# Fitting a nanobody to the strands of a DUF4325 domain

The surface this binder covers is built mostly from beta strands, where aromatic and aliphatic side chains lie among threonines, with loops at the edges. It belongs to our target, a DUF4325 domain-containing protein from Candidatus Nealsonbacteria bacterium. The binder is a nanobody of 122 residues.

Target sequence: MTIIIRKLDNTENEYLAYTKSLCGKSTYFLYFEDNIWGAVTLHKFIEMLENFFEQDKAKVIIGDKSLTVKNKMVLDLIKKDQDEC

Starting binder: QVQLVETGGGLVQAGGSLRLSCAASGNIFNIINMGWYRQAPGKQRELVAAIFENGYIFYADSVQGRFTISRDNAKNAVYLQMNSLTPEDTAVYFCNANQLLGVRTPSHANYWGQGTQVTVSS

Computed backbone of the complex, before any changes:
């Protein structure tokens, strides 16, 4: 699964992403800043993710769906996906 | 060292279509994503579309529904089908690949093609 996270206010054009390889052998934590994707550790991803939430909420994109979620829910979704392979 | 070569740019009338191609060669292991970016004169480079290793696709809002990114893993190539073109789509289009170089202390490299000009006339 791939999860895209953005701030509720999308003015800065910044994204975080979790993505898992086909069949789940590898996972990647990514950020989009200055109009380019980069890779980060899980530790750095969690740190950046905390700065993404306004009033404990952010926008999550999965496939073609967009949801407003709390910080805890993002980490729970990632954990569930990591366990499903 | 990854080399990217774009083809398929050109001049097209508004409402027309173009298909861009990007072939990757060299040390092409551990590519996290590939994508298309564009830069119009006097503007910052912007993401158009990206395709991730697992097949997930991300589009910029301005091209959603008009552009389609696809991949041929056997050829290590990505494509951008551009439909319903408008003069605002005029730009140099760049192919990009993001390669993971290390896992424990993750590092990555971004590789860029030289770009292909797309011009949409009214």
């Amino acid at each position: 699964m791939t999860i895209i996270i953005r701030k509720l206010d999308n003015t800065e054009n910044e994204y975080l992403a979790y993505t898992k390889s086909l069949c789940g052998k590898s996972t990647y934590f990514l950020y989009f800043e200055d109009n380019i994707w980069g890779a980060v550790t899980l530790h750095k991803f969690i740190e950046m993710l905390e700065n993404f939430f306004e009033q404990d909420k952010a926008k999550v994109i999965i496939g073609d769906k967009s949801l407003t979620v709390k910080n805890k829910m993002v980490l729970d979704l990632i954990k569930k996906d990591q366990d499903e392979c | 060292q990854v080399q990217l070569v774009e083809t398929g740019g050109g001049l097209v009338q508004a409402g027309g279509s173009l298909r861009l191609s990007c072939a990757a060669s060299g040390n092409i292991f551990n590519i996290i994503n590939m994508g298309w970016y564009r830069q119009a004169p006097g503007k910052q480079r912007e993401l158009v579309a990206a395709i991730f290793e697992n097949g997930y696709i991300f589009y910029a809002d301005s091209v959603q529904g008009r552009f389609t990114i696809s991949r041929d893993n056997a050829k290590n190539a990505v494509y951008l089908q551009m439909n319903s073109l408008t003069p605002e789509d005029t730009a140099v289009y760049f192919c990009n690949a993001n390669q993971l170089l290390g896992v424990r202390t993750p590092s990555h490299a971004n590789y860029w093609g030289q770009g292909t000009q797309v011009t949409v006339s009214s």

Every structure and every effect on binding described here is computed rather than measured. Numbering runs sequentially along each chain, without an antibody scheme. Target residues are always identified as such, and all others are the binder's.

At the outset, CDR2 lies across the strands, while CDR3 and part of the framework meet the stretch from target N35 to T41. Each step makes substitutions in the running best, initially the starting binder, and is compared with it.

## The CDR2 face and the base of CDR3

Does F58R, in CDR2, enhance binding to the target?

Prediction: No, it reduces binding. F58 rests against target I4 and Y15, both on strands, and the arginine variant yields no reliable model of the complex. A flexible, charged side chain is probably a poor replacement for a ring on this hydrophobic patch.

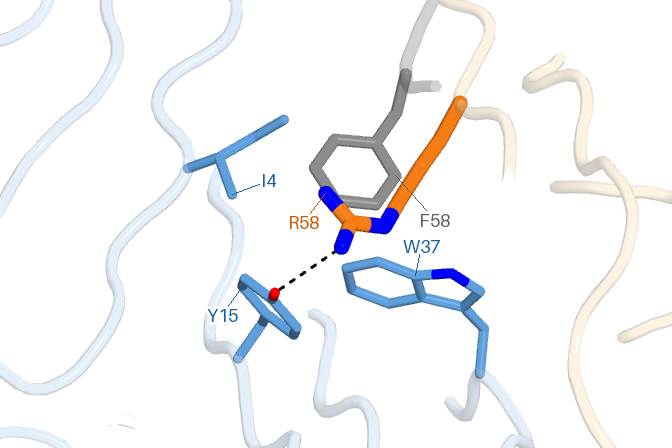
F58R near target I4, Y15 and W37, with the old side chain in gray, the new one in orange and target residues in blue. Only one of the repeated predictions is pictured each time, with dashes for its possible hydrogen bonds; the text follows the consensus of the predictions, so the two can differ.

With Y56N+N110I, would the binder hold the target more firmly?

Prediction: No, less firmly. Y56 in CDR2 covers target T2, I4 and G63, while N110 in CDR3 leans on target I36. The variant cannot be placed with confidence. Losing the broad tyrosine ring may matter, but either substitution could be responsible.

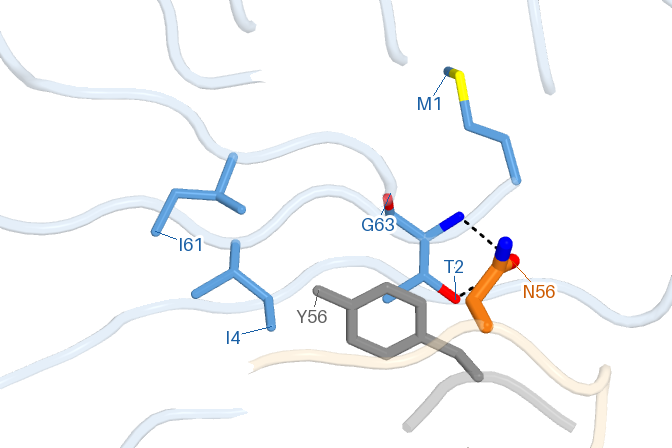
Y56N among target M1, T2, I4, I61 and G63.

Would the binder bind better or worse after E53Q+N54Y, both in CDR2?

Prediction: Worse, apparently. E53 touches target S21, and N54 hydrogen-bonds to target T2, T19 and the backbone of K20. The new contacts are uncertain, though a bulky tyrosine seems unlikely to reproduce the bonds of a small amide.

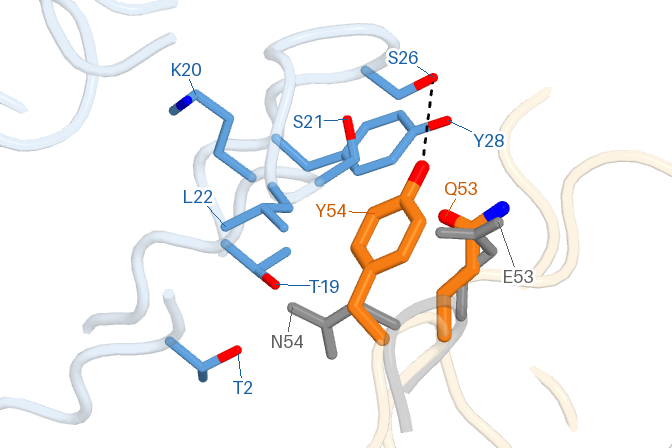
E53Q+N54Y beside target T2, T19, K20 and S21.

Is binding preserved with E53P?

Prediction: Yes, essentially preserved. Proline trades the glutamate's contact with target S21 for packing against target T19 and Y28, while N54 loses its bond to the target K20 backbone. Gain and loss may cancel, and the starting binder remains the running best.

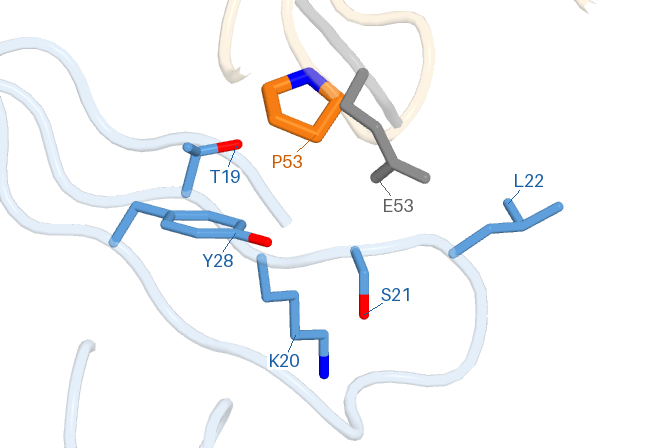
E53P with target T19, K20, S21 and Y28.

Does N110S, near the end of CDR3, strengthen binding?

Prediction: No, it weakens it. Asparagine lies against target I36, and with serine no dependable bound arrangement emerges. Both side chains are polar, so reach or shape may be what counts here.

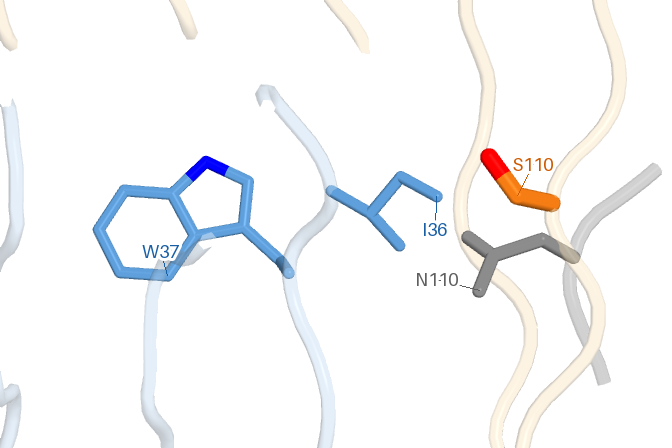
N110S next to target I36 and W37.

Would N98G+N110W, both in CDR3, give a firmer hold?

Prediction: No, a looser one. N98 hydrogen-bonds to the backbone of target W37, next to where N110 meets target I36. How the variant sits is unclear. Glycine could loosen the loop and tryptophan could crowd it, but this step cannot separate the two.

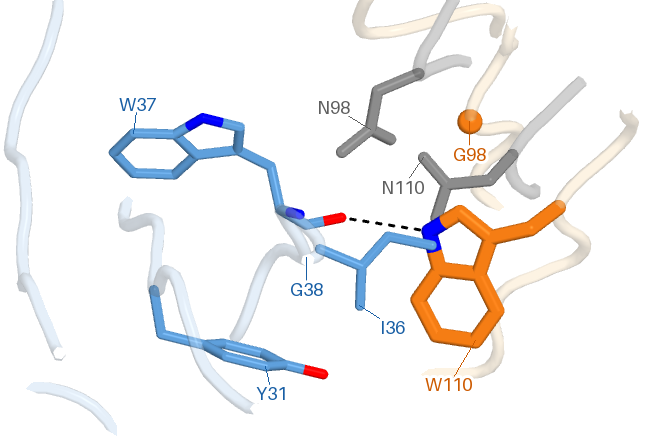
N98G+N110W around target Y31, I36, W37 and G38.

## CDR1 and CDR2 over the strands

Is binding better or worse after N33D, in CDR1?

Prediction: Worse. N33 only grazes target L30 and W37, and the variant has no trustworthy placement, so contacts explain little. One possibility is the cost of holding a negative charge beside hydrophobic side chains.

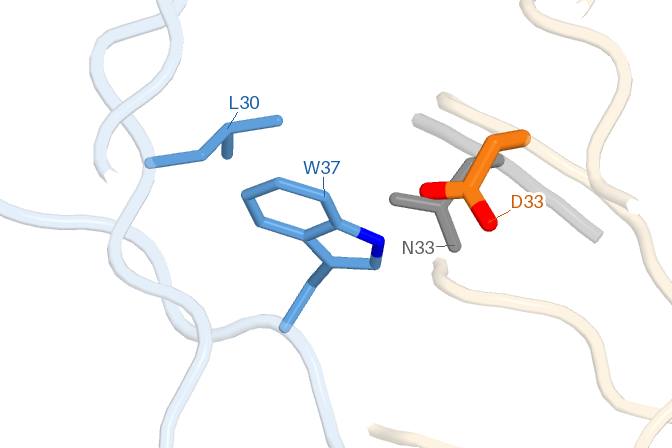
N33D near target L30 and W37.

Does binding hold up with E53R?

Prediction: No, it is reduced. The glutamate beside target S21 becomes longer and oppositely charged, and the modelled complex becomes uncertain. Since proline is tolerated here, the trouble probably lies in arginine's bulk or charge more than in losing the acid.

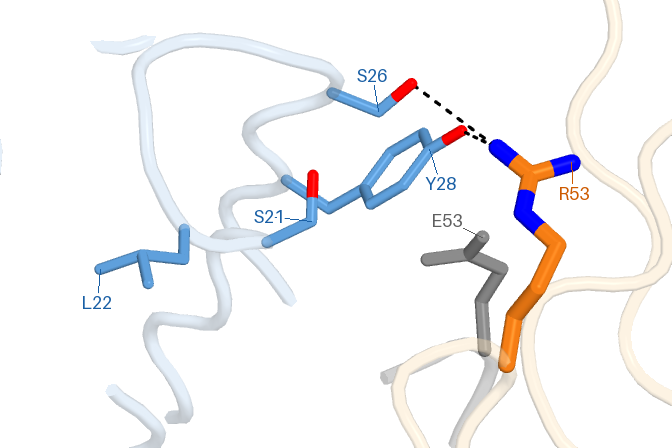
E53R beside target S21, L22, S26 and Y28.

Does Y56R+N98D enhance binding?

Prediction: No, it reduces binding. Charge arrives both where Y56 covers target T2, I4 and G63 and where N98 bonds to the target W37 backbone. No convincing complex results. Arginine lacks the ring and aspartate lacks the amide's hydrogen-bond donor, and either loss could hurt.

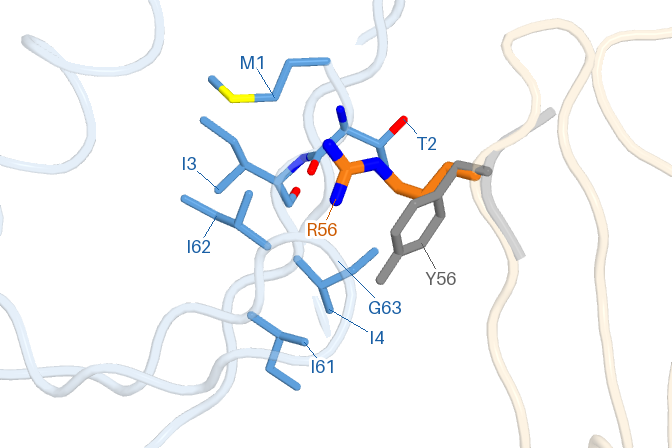
Y56R, with the variant laid onto the earlier design's pose, near target T2, I4 and G63.

Would the binder grip more firmly with N54D+Y56E?

Prediction: No, less firmly. N54 and Y56 converge on target T2, one through a hydrogen bond and the other through packing. Their replacements cannot be located reliably, but neighbouring acids may repel each other and are costly to shield from water.

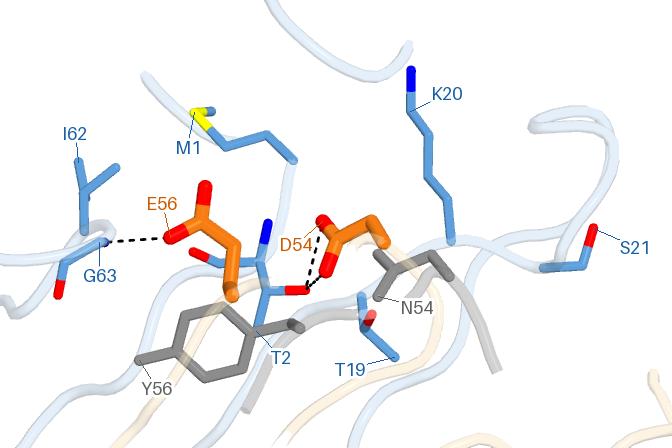
N54D+Y56E with target T2, T19, K20 and G63.

Would binding be better or worse after F52Y, in CDR2?

Prediction: Worse, it appears. F52 sits on target T19, L30 and W37, in the middle of the strand surface. Tyrosine adds only a hydroxyl, yet the binding arrangement falls into doubt, which suggests little room for a polar tip.

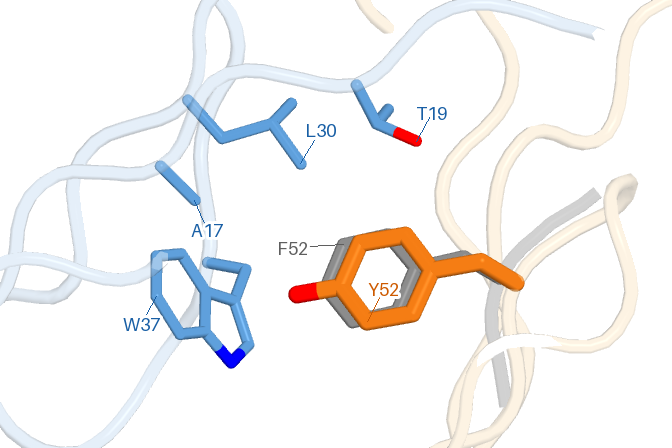
F52Y among target A17, T19, L30 and W37.

Is binding preserved in the N54I variant?

Prediction: No, it is reduced. Isoleucine's side chain cannot form hydrogen bonds like those N54 makes with target T2, T19 and K20. The variant's position is unresolved, but this lone substitution suggests that polarity matters here.

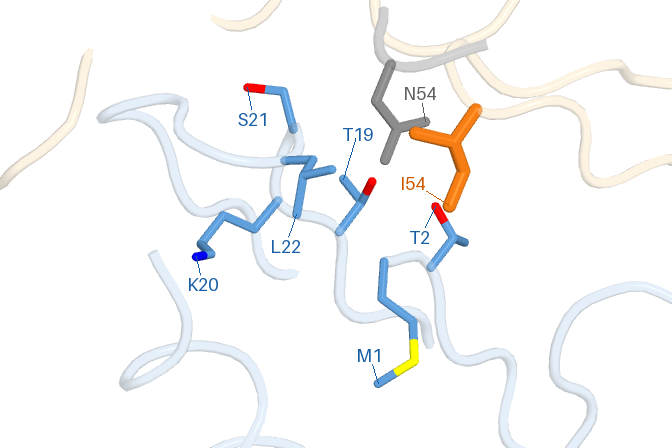
N54I beside target T2, T19, K20 and S21.

Does Y56I+F58M improve binding?

Prediction: No, binding declines. The original rings flank target I4, with Y56 also reaching target T2 and G63, and F58 reaching target Y15. Both replacements are hydrophobic, yet no credible fit is found. At least one of these positions seems to need a ring's size or flatness.

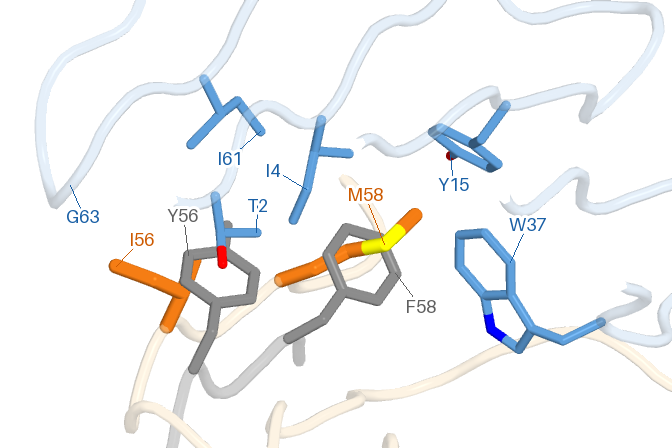
Y56I+F58M around target T2, I4, Y15 and G63.

## CDR3 and the neighbourhood of target Y28 and W37

With L100T in CDR3, would the binder hold on more firmly?

Prediction: Yes, more firmly. Threonine lies against target Y28 just as leucine does, so the contacts do not explain the gain. A smaller, partly polar side chain may simply suit this spot. The variant becomes the running best.

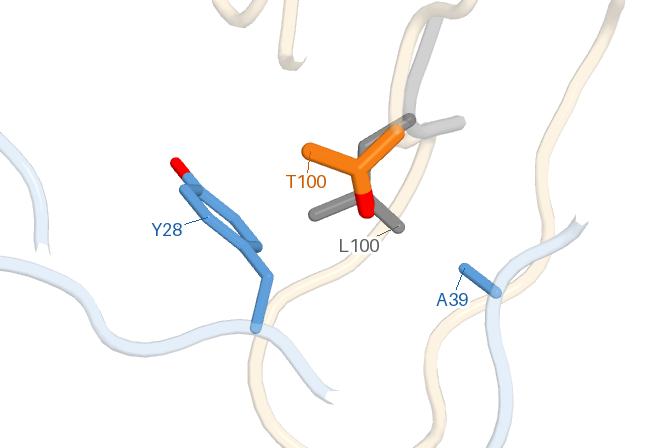
L100T with target Y28 and A39.

Would the binder do better or worse after E53P+N98I?

Prediction: Better. Position 53 gives up target S21 and a bond to the target L22 backbone, present in the running best, to pack against target T19 and Y28. Position 98 exchanges its bond to the target W37 backbone for packing against target W37 and G38.

The framework adjusts too. Binder Y37 now meets target I36 and bonds to the target W37 backbone, and binder L47 gains contact with that tryptophan. Meanwhile, R45 loses its backbone bond to target N35, and N54 its bonds to target T19 and K20.

Added nonpolar contact plausibly outweighs the lost bonds. The neutral result for E53P alone points toward N98I, but that comparison lacks L100T, so credit stays with the pair. Both are carried forward.

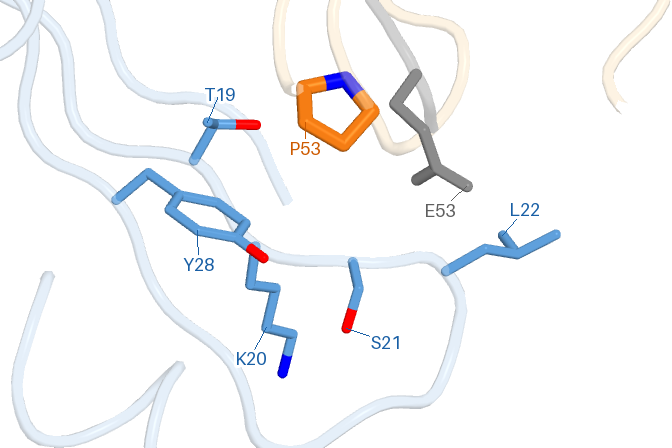
E53P near target T19, S21, L22 and Y28.

Is binding preserved with P106L+H108G, both in CDR3?

Prediction: Preserved and improved. Beforehand, P106 rests on target T41, while H108 lies against target G38 and A39 and bonds to the latter's backbone. L106 and G108 merely brush target T41 and A39, respectively, and binder I32 leaves target L30. However, N110 gains a hydrogen bond to the target W37 backbone. Removing a proline and adding a glycine may let the loop settle differently. Both substitutions join the running best.

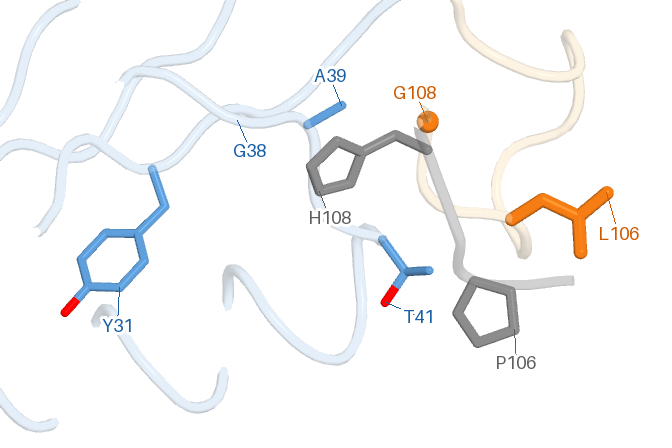
P106L+H108G beside target Y31, G38, A39 and T41.

## The CDR2 contacts and the outer bend of CDR3

Does N54L enhance binding?

Prediction: No, it reduces binding. N54 still hydrogen-bonds to target T2, whereas leucine rests against target S21 instead. P53 loses target Y28, although I32 regains target L30. As with isoleucine, the likely cost is the missing polar group, and N54 stays.

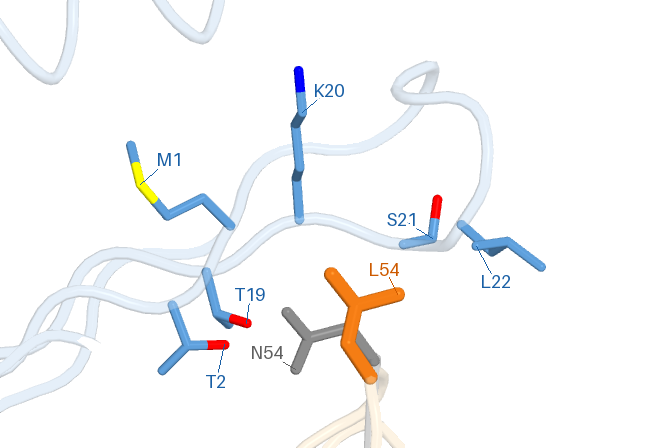
N54L among target T2, T19, K20 and S21.

Would N33D+L106A tighten the hold?

Prediction: No, it loosens it. Both positions remain in glancing contact, with 33 extending from target L30 to W37 as well, and 106 from target T41 to A39 and V40. Elsewhere, F52 trades target L30 for I4, and N110 loses its bond to target W37. N33D is suspect, being unfavourable alone, but alanine may contribute. Neither is kept.

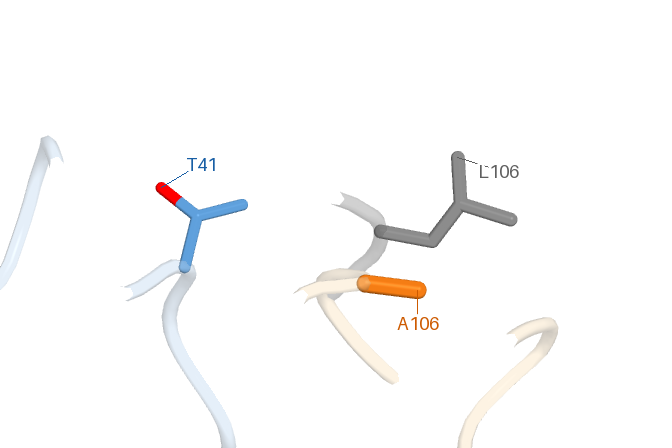
L106A next to target T41.

Is binding better or worse after F58K+R104Y?

Prediction: Worse. In the running best, F58 lies against target I4, Y15 and W37, whereas lysine finds no lasting partner. In CDR3, Y104 skims target T41 and L42, as arginine does. V103 gains packing with target F29 and a backbone-to-backbone bond with target L42, while F52 loses target A17. Losing the ring probably outweighs the gains, consistent with F58R, and the running best stands.

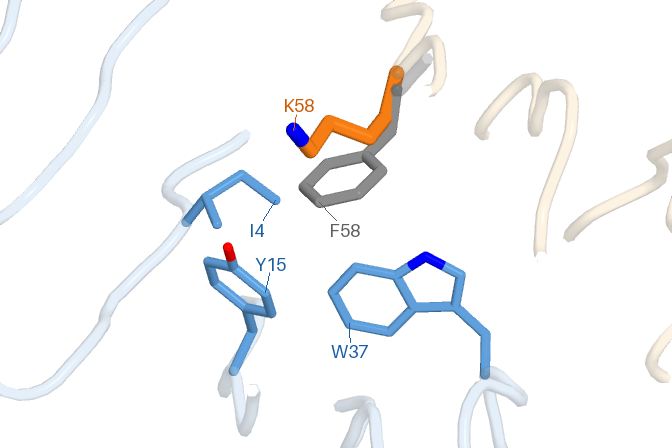
F58K near target I4, Y15 and W37.

## The whole interface

The best design overall carries E53P+N98I+L100T+P106L+H108G. It is predicted to bind far better than the starting binder, and its interface is modelled with confidence.

Final binder: QVQLVETGGGLVQAGGSLRLSCAASGNIFNIINMGWYRQAPGKQRELVAAIFPNGYIFYADSVQGRFTISRDNAKNAVYLQMNSLTPEDTAVYFCNAIQTLGVRTLSGANYWGQGTQVTVSS

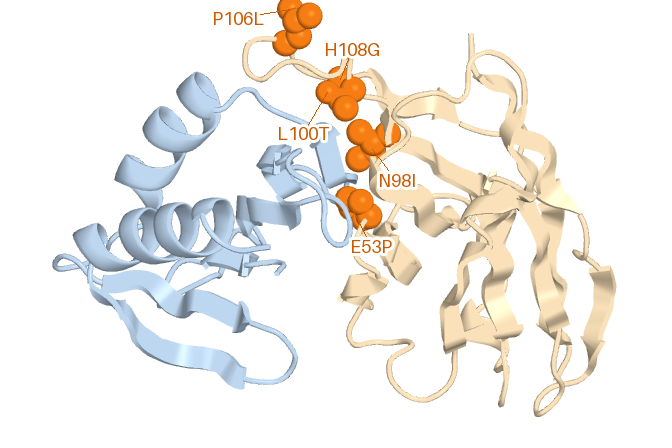
The final complex, with the target in pale blue, the binder in pale orange and side chains that differ from the start as orange spheres.

So what does this target want from a binder? The predictions favor an aromatic CDR2 over the strands: F52 on target T2, A17, T19, L30 and W37, Y56 on target T2, I4 and G63, and F58 on target I4, Y15 and W37. Among those rings they favor a small amide, N54, bonded to target T2. Compact side chains, I32, P53 and T100, gather around target Y28.

Around target I36 and W37, the favored arrangement combines nonpolar packing with hydrogen bonds. L47 and I98 lie against the target tryptophan, binder Y37 and W112 cover the target isoleucine, and Y37 and N110 bond to the target W37 backbone. Close contact from positions 106 and 108 appears dispensable, with leucine and glycine preferred as a pair.

The predictions argue against replacing the rings at 56 and 58 with charged or smaller side chains, although only F58R is tested alone. They also disfavor a hydroxyl on F52, a hydrophobic residue at 54, arginine at 53, aspartate at 33 and serine at 110.